Side-chain replacements in an antibody Fv modelled against a Bacillus MaoC-like protein

The target, a MaoC-like domain-containing protein from Bacillus, or possibly one domain of it: MKTIEFIISEADIEAFAHVSGDFNPVHLDQEYAKVHGFPNRISHGLLTMGKVWSVLSSHFLKPNDLPYSYEMKFIAPVFVGDTVTLSINHVGDKWTIKGVCAKKPIINATILIKQ

The starting Fv: VH: QVQLVQSGAEVKKPGSSVKVSCKASGGNLKYLKLGWVRQAPGQGLEWVGSVTIKYGHANYARKFQGRVTITADKSSNIAYMELTSLRFEDTAVYYCARPEHGYDPETGLSYVYFSGVWGQGTTVTVSS VL: QSALTQPPSASGSPGQSVTISCTGTYNDIGRYGYVSWYQQHAGKVPKLMIFEVSKRPSGVPDRFSGSKSGNTASLTVSGLQAEDEADYYCSSPAGGPNTLVFGGGTKLTVL

The site consisted largely of the loop and helical residues from Gly21 to Asp29, with neighbours including His18, Ile42 and Gly45. Heavy- and light-chain residues are prefixed H: and L: and numbered sequentially along each chain; unprefixed residues belong to the target. All structures and binding effects were computed rather than measured, and may be mistaken. Each mutant was built on, and compared with, the best design so far, termed the incumbent.

The first mutant changed H:isoleucine 53 to proline, at a CDR-H2 position with no steady target contact. The replacement was predicted to hurt, and no reliable pose emerged. Proline may have constrained the loop, but the contacts offered no explanation.

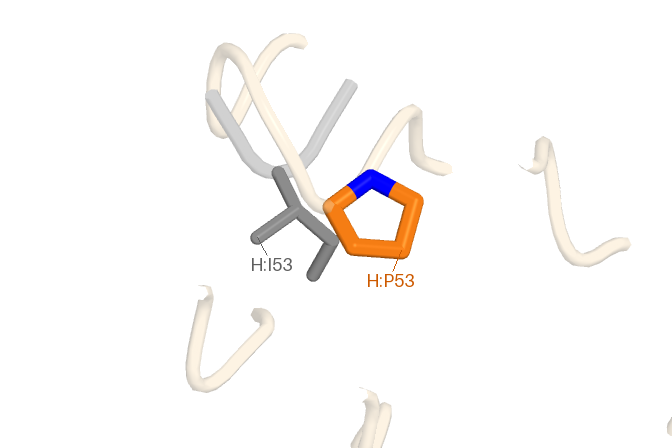
H:isoleucine 53 to proline, with no target residue near enough to draw; in all close-ups the old side chain is gray, the new one orange and target residues blue. Each close-up shows one of several predicted models, with close polar atoms joined by dashes; the text counts only contacts that most of the models share.

Next, H:tyrosine 103 to histidine altered a CDR-H3 ring that lay against Val26, His27 and Ile42. Interaction with the target was disfavoured in the prediction, and the complex could not be confidently placed. The smaller, more polar ring probably covered this partly hydrophobic patch less well.

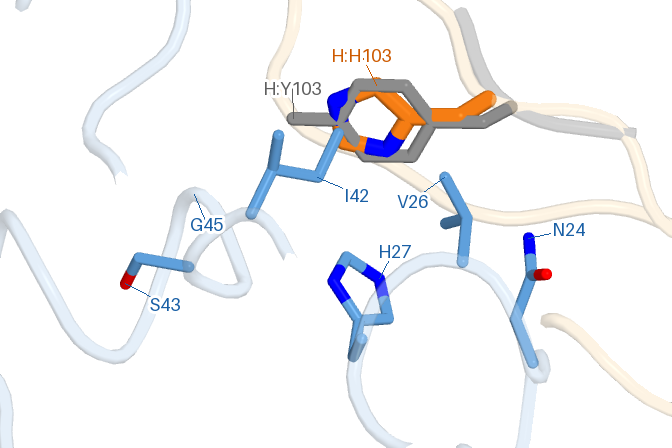
H:tyrosine 103 to histidine, with Val26, His27 and Ile42.

One mutant combined H:glycine 102 to aspartate with H:leucine 109 to aspartate. The glycine backbone had hydrogen-bonded to Asn24, and the leucine had rested on Leu46. Predicted binding was far weaker, with no dependable pose. Crowding at the glycine or charge beside Leu46 could have been responsible, as could repulsion from nearby Asp22.

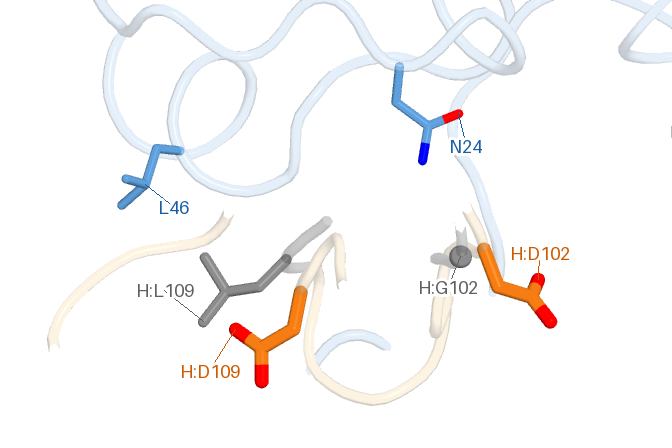
H:glycine 102 to aspartate and H:leucine 109 to aspartate, with Asn24 and Leu46.

H:tyrosine 103 to histidine was then paired with L:proline 97 to valine, in CDR-L3. The tyrosine had covered Val26, His27 and Ile42, and the proline had touched Asp22. The pair seemed to hurt modelled binding badly, and the pose was again unresolved. Because histidine alone had cost less, the valine probably added to the damage.

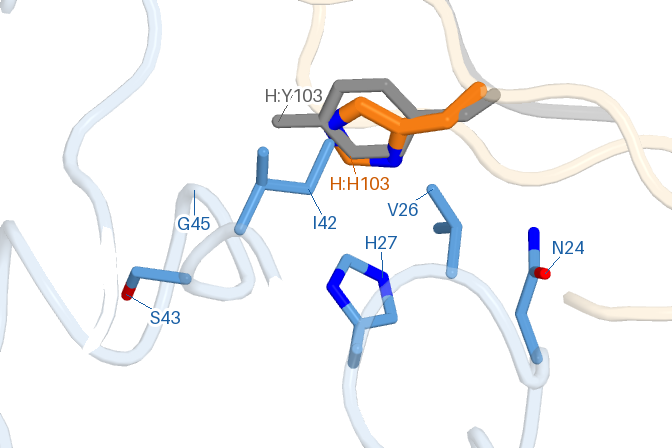
H:tyrosine 103 to histidine, with Asn24, Val26, His27 and Ile42.

H:histidine 101 to phenylalanine concerned a CDR-H3 residue packed against Asn24 and Pro25. Under this mutant the computed interaction was favoured, and it became the incumbent. Phenylalanine kept both contacts, so the gain may have reflected a better fit against the proline ring.

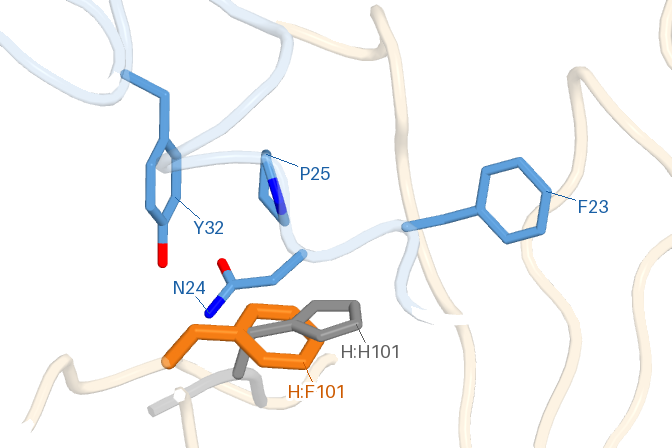
H:histidine 101 to phenylalanine, with Asn24 and Pro25.

H:tyrosine 31 to valine was tested with H:serine 110 to valine. The CDR-H1 tyrosine had spanned Pro25, Leu28 and Asp29, while the serine had hydrogen-bonded to Asp22 and Asn24. Binding was expected to be much weaker, and no trustworthy pose was found. Valine has neither the reach of tyrosine nor the hydroxyl of serine, and either loss might have sufficed.

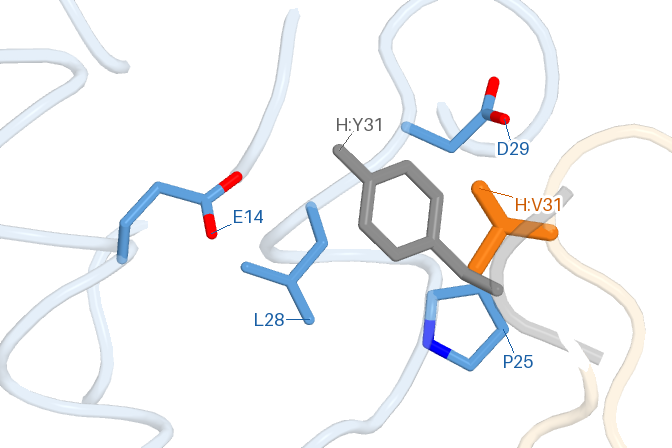
H:tyrosine 31 to valine, with Glu14, Pro25, Leu28 and Asp29.

H:glutamate 100 to threonine shortened a CDR-H3 side chain that only grazed Tyr32. The change was predicted to hurt considerably. Threonine brushed Tyr32 and His36, and the backbone hydrogen bond between H:Gly108 and Gly45 disappeared. The loop may have shifted in this background, since the local contacts hardly accounted for so large a loss.

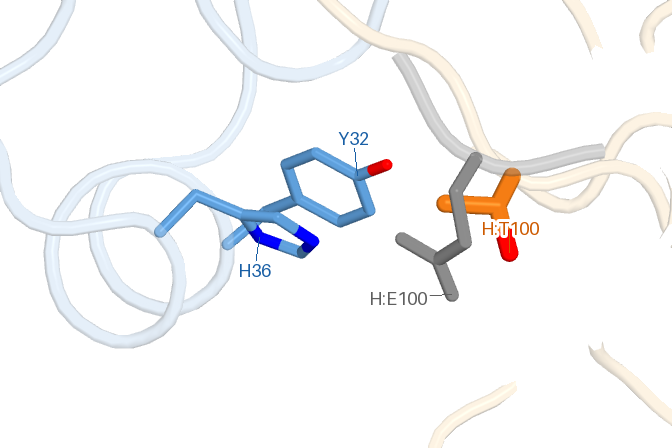
H:glutamate 100 to threonine, with Tyr32 and His36.

H:proline 105 to tryptophan and H:glutamate 106 to arginine replaced adjacent CDR-H3 residues, each in marginal contact with Phe74. The modelled interaction was favoured, and both replacements were carried forward. Tryptophan lay against Phe38, Ile42, Phe74, Ile75, Ala76 and Pro77, whereas arginine still only skimmed Phe74. H:Tyr103 gained a hydrogen bond to the Gly45 backbone, while H:Gly108 lost its own and L:Pro97 left Asp22. Covering this hydrophobic surface with an indole was a plausible benefit, although neither replacement was tested alone.

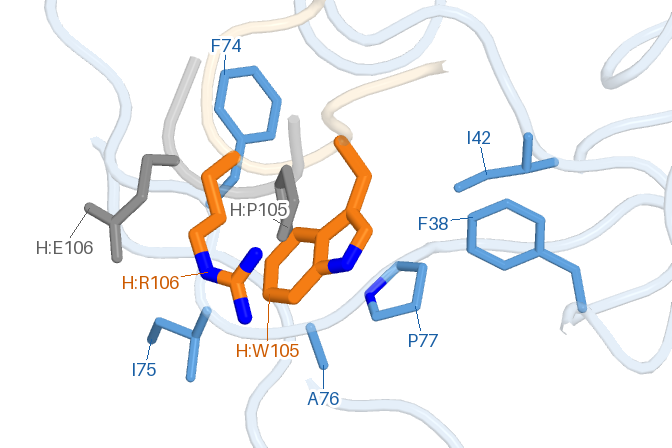
H:proline 105 to tryptophan and H:glutamate 106 to arginine, with Phe38, Ile42 and Phe74 to Pro77.

H:histidine 57 to glutamate altered a CDR-H2 residue resting on Gly21 and Phe23. Predicted binding was about the same, and the incumbent was retained. Glutamate kept only the Phe23 contact, suggesting that the one with Gly21 mattered little.

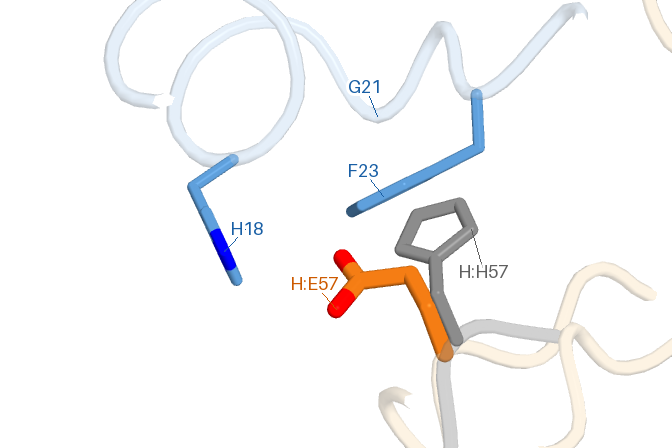
H:histidine 57 to glutamate, with His18, Gly21 and Phe23.

H:tyrosine 113 to isoleucine involved a CDR-H3 residue with no persistent target contact. The replacement appeared to hurt computed binding. Isoleucine made no steady contact either, but H:Trp105 lost Ile42 and the H:Phe101 backbone lost a hydrogen bond to Tyr32. The tyrosine may therefore have supported the shape of the loop.

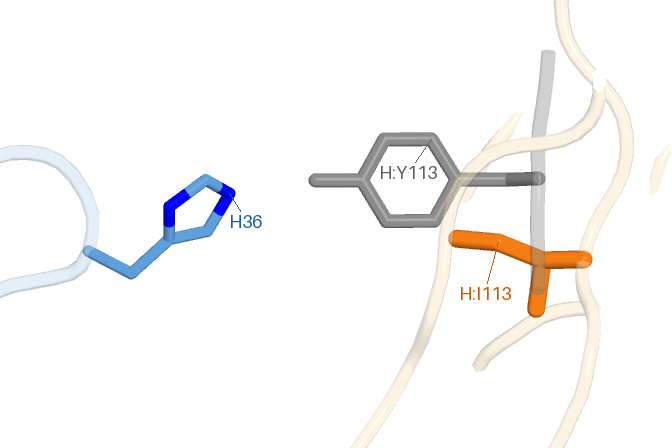
H:tyrosine 113 to isoleucine, with His36.

H:tyrosine 103 to asparagine removed the ring that now both covered Val26, His27 and Ile42 and hydrogen-bonded to the Gly45 backbone. Interaction was predicted to be strongly disfavoured. Asparagine merely brushed Phe38, H:Trp105 left Ile42, and a hydrogen bond from H:Glu100 to His36 was lost. The amide was probably too short and polar for the patch.

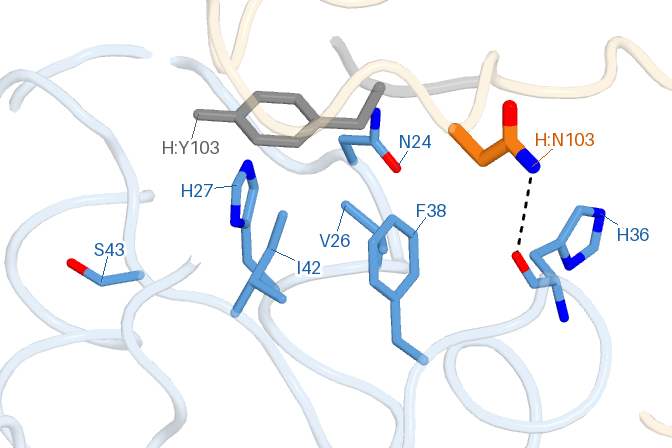
H:tyrosine 103 to asparagine, with Val26, His27, Phe38 and Ile42.

H:tyrosine 103 to glutamate put an acid in place of the same ring and its four contacts. Modelled binding was far weaker. Glutamate reached Val26 and His27, hydrogen-bonding to the latter, but sat close to Asp22, and the same H:Trp105 and H:Glu100 contacts were lost. Charge repulsion likely compounded the absence of the ring.

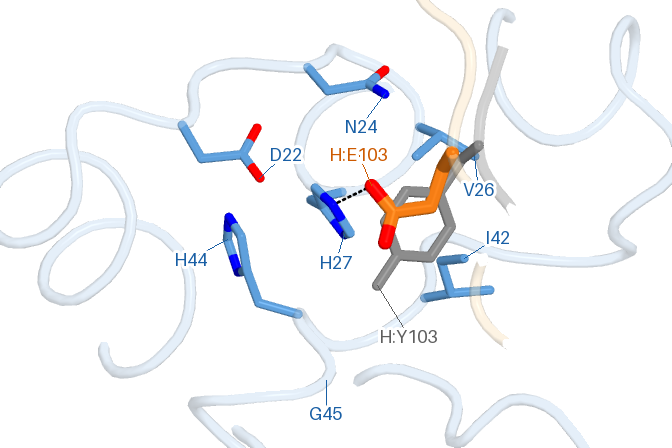
H:tyrosine 103 to glutamate, with Asp22, Val26, His27 and Ile42.

H:tyrosine 103 to methionine offered those residues a flexible, nonpolar chain. The change was predicted to hurt severely. Methionine preserved the packing with Val26, His27 and Ile42 but not the bond to Gly45, and H:Trp105 parted from Phe38 and Ile42. Hydrophobicity alone thus seemed insufficient; the tyrosine may have both anchored the loop and positioned the tryptophan.

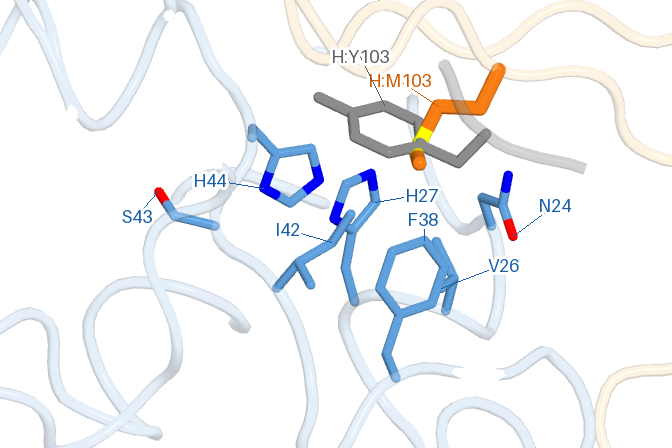
H:tyrosine 103 to methionine, with Val26, His27, Phe38 and Ile42.

H:glutamate 100 to leucine was combined with H:arginine 106 to glutamine. The glutamate had hydrogen-bonded to His36, and the arginine had lightly touched Phe74. The computed interaction was disfavoured. Leucine only grazed Tyr32, glutamine remained marginal at Phe74, and H:Tyr55 lost a hydrogen bond to Glu14. The lost bonds or the removal of the positive charge may have mattered, but the effects could not be separated.

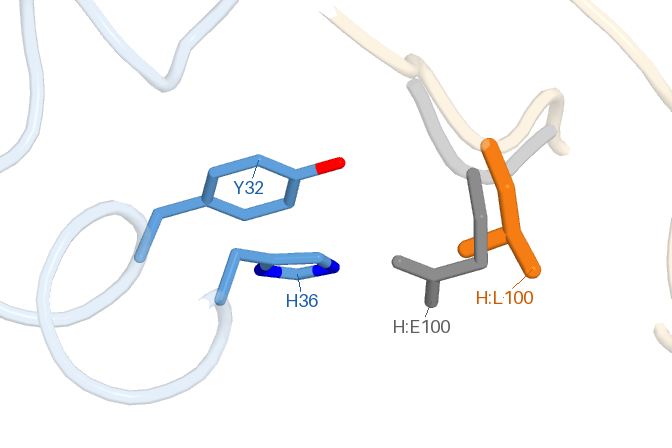
H:glutamate 100 to leucine, with Tyr32 and His36.

H:glutamate 100 to threonine was also tried with H:phenylalanine 101 to glutamine. The glutamate had bonded to His36; the phenylalanine had packed on Asn24 and Pro25, with its backbone bonded to Tyr32. Predicted binding was stronger, and this mutant became the incumbent. Threonine made no steady contact, while glutamine kept all those of phenylalanine, so the contacts did not explain the gain. Threonine's earlier cost apparently depended on its surroundings, which now differed at H:101, H:105 and H:106.

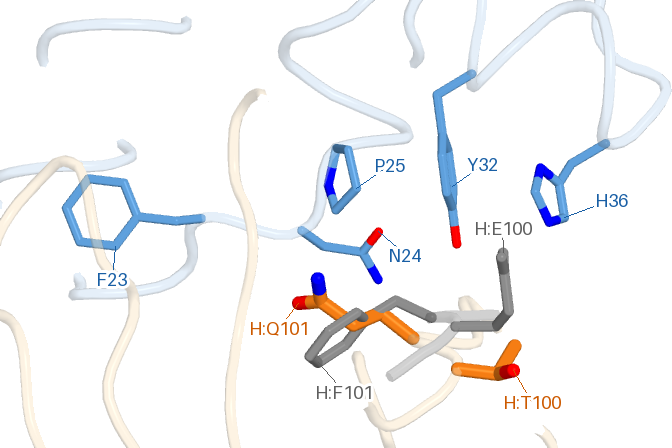
H:phenylalanine 101 to glutamine and H:glutamate 100 to threonine, with Asn24, Pro25, Tyr32 and His36.

H:isoleucine 53 to proline was repeated on this background, where the isoleucine still lacked a steady contact. The change seemed to do little to predicted binding and was not kept. Proline likewise stayed clear of the target; H:Lys30 gained a salt bridge to Asp29 while H:Thr52 left Phe23, effects that perhaps cancelled.

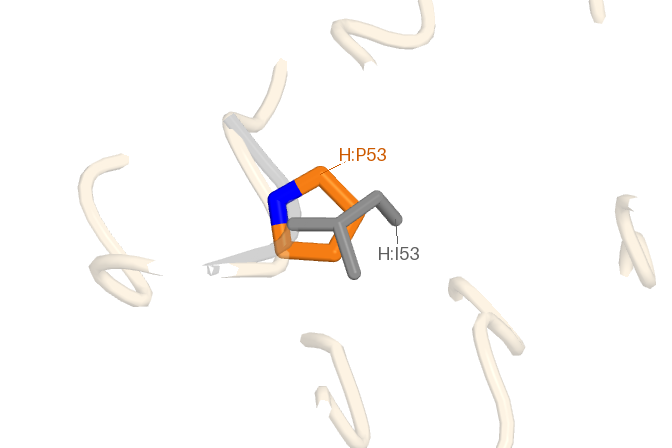
H:isoleucine 53 to proline, with no target residue close enough to be shown.

The best design carried H:Thr100, H:Gln101, H:Trp105 and H:Arg106. It was predicted to bind far better than the starting Fv, although its interface was modelled with only moderate confidence.

Its sequence: VH: QVQLVQSGAEVKKPGSSVKVSCKASGGNLKYLKLGWVRQAPGQGLEWVGSVTIKYGHANYARKFQGRVTITADKSSNIAYMELTSLRFEDTAVYYCARPTQGYDWRTGLSYVYFSGVWGQGTTVTVSS VL: QSALTQPPSASGSPGQSVTISCTGTYNDIGRYGYVSWYQQHAGKVPKLMIFEVSKRPSGVPDRFSGSKSGNTASLTVSGLQAEDEADYYCSSPAGGPNTLVFGGGTKLTVL

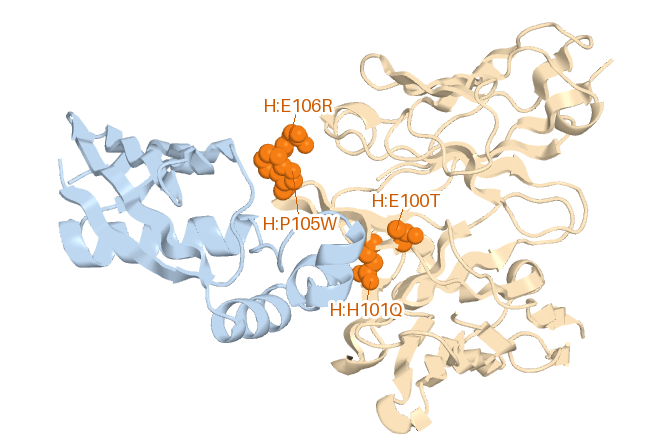
The final complex, with the target pale blue, the binder pale orange and side chains that differ from the start as orange spheres.

Overall, the predictions favoured an interface carried by CDR-H3. The clearest preference was for tyrosine at H:103, covering Val26, His27 and Ile42 and finally hydrogen-bonding to the backbones of Ser43 and Gly45. They also favoured tryptophan at H:105, over Phe38 and Phe74 to Pro77, in company with H:Arg106. H:101 accepted either phenylalanine or, alongside H:Thr100, glutamine against Asn24 and Pro25. The best model retained H:Gly102 and the small hydroxyl side chain of H:Ser110 at the polar Asp22 and Asn24, and H:Tyr31 on Pro25, Leu28 and Asp29, though these were probed only in double mutants. H:Thr52, H:Tyr55 and the more tolerant H:57 surrounded Phe23. The predictions argued against replacing H:Tyr103, placing acids near Asp22, removing the ring of H:Tyr113, or assuming that a replacement at H:100 would behave alike in every background.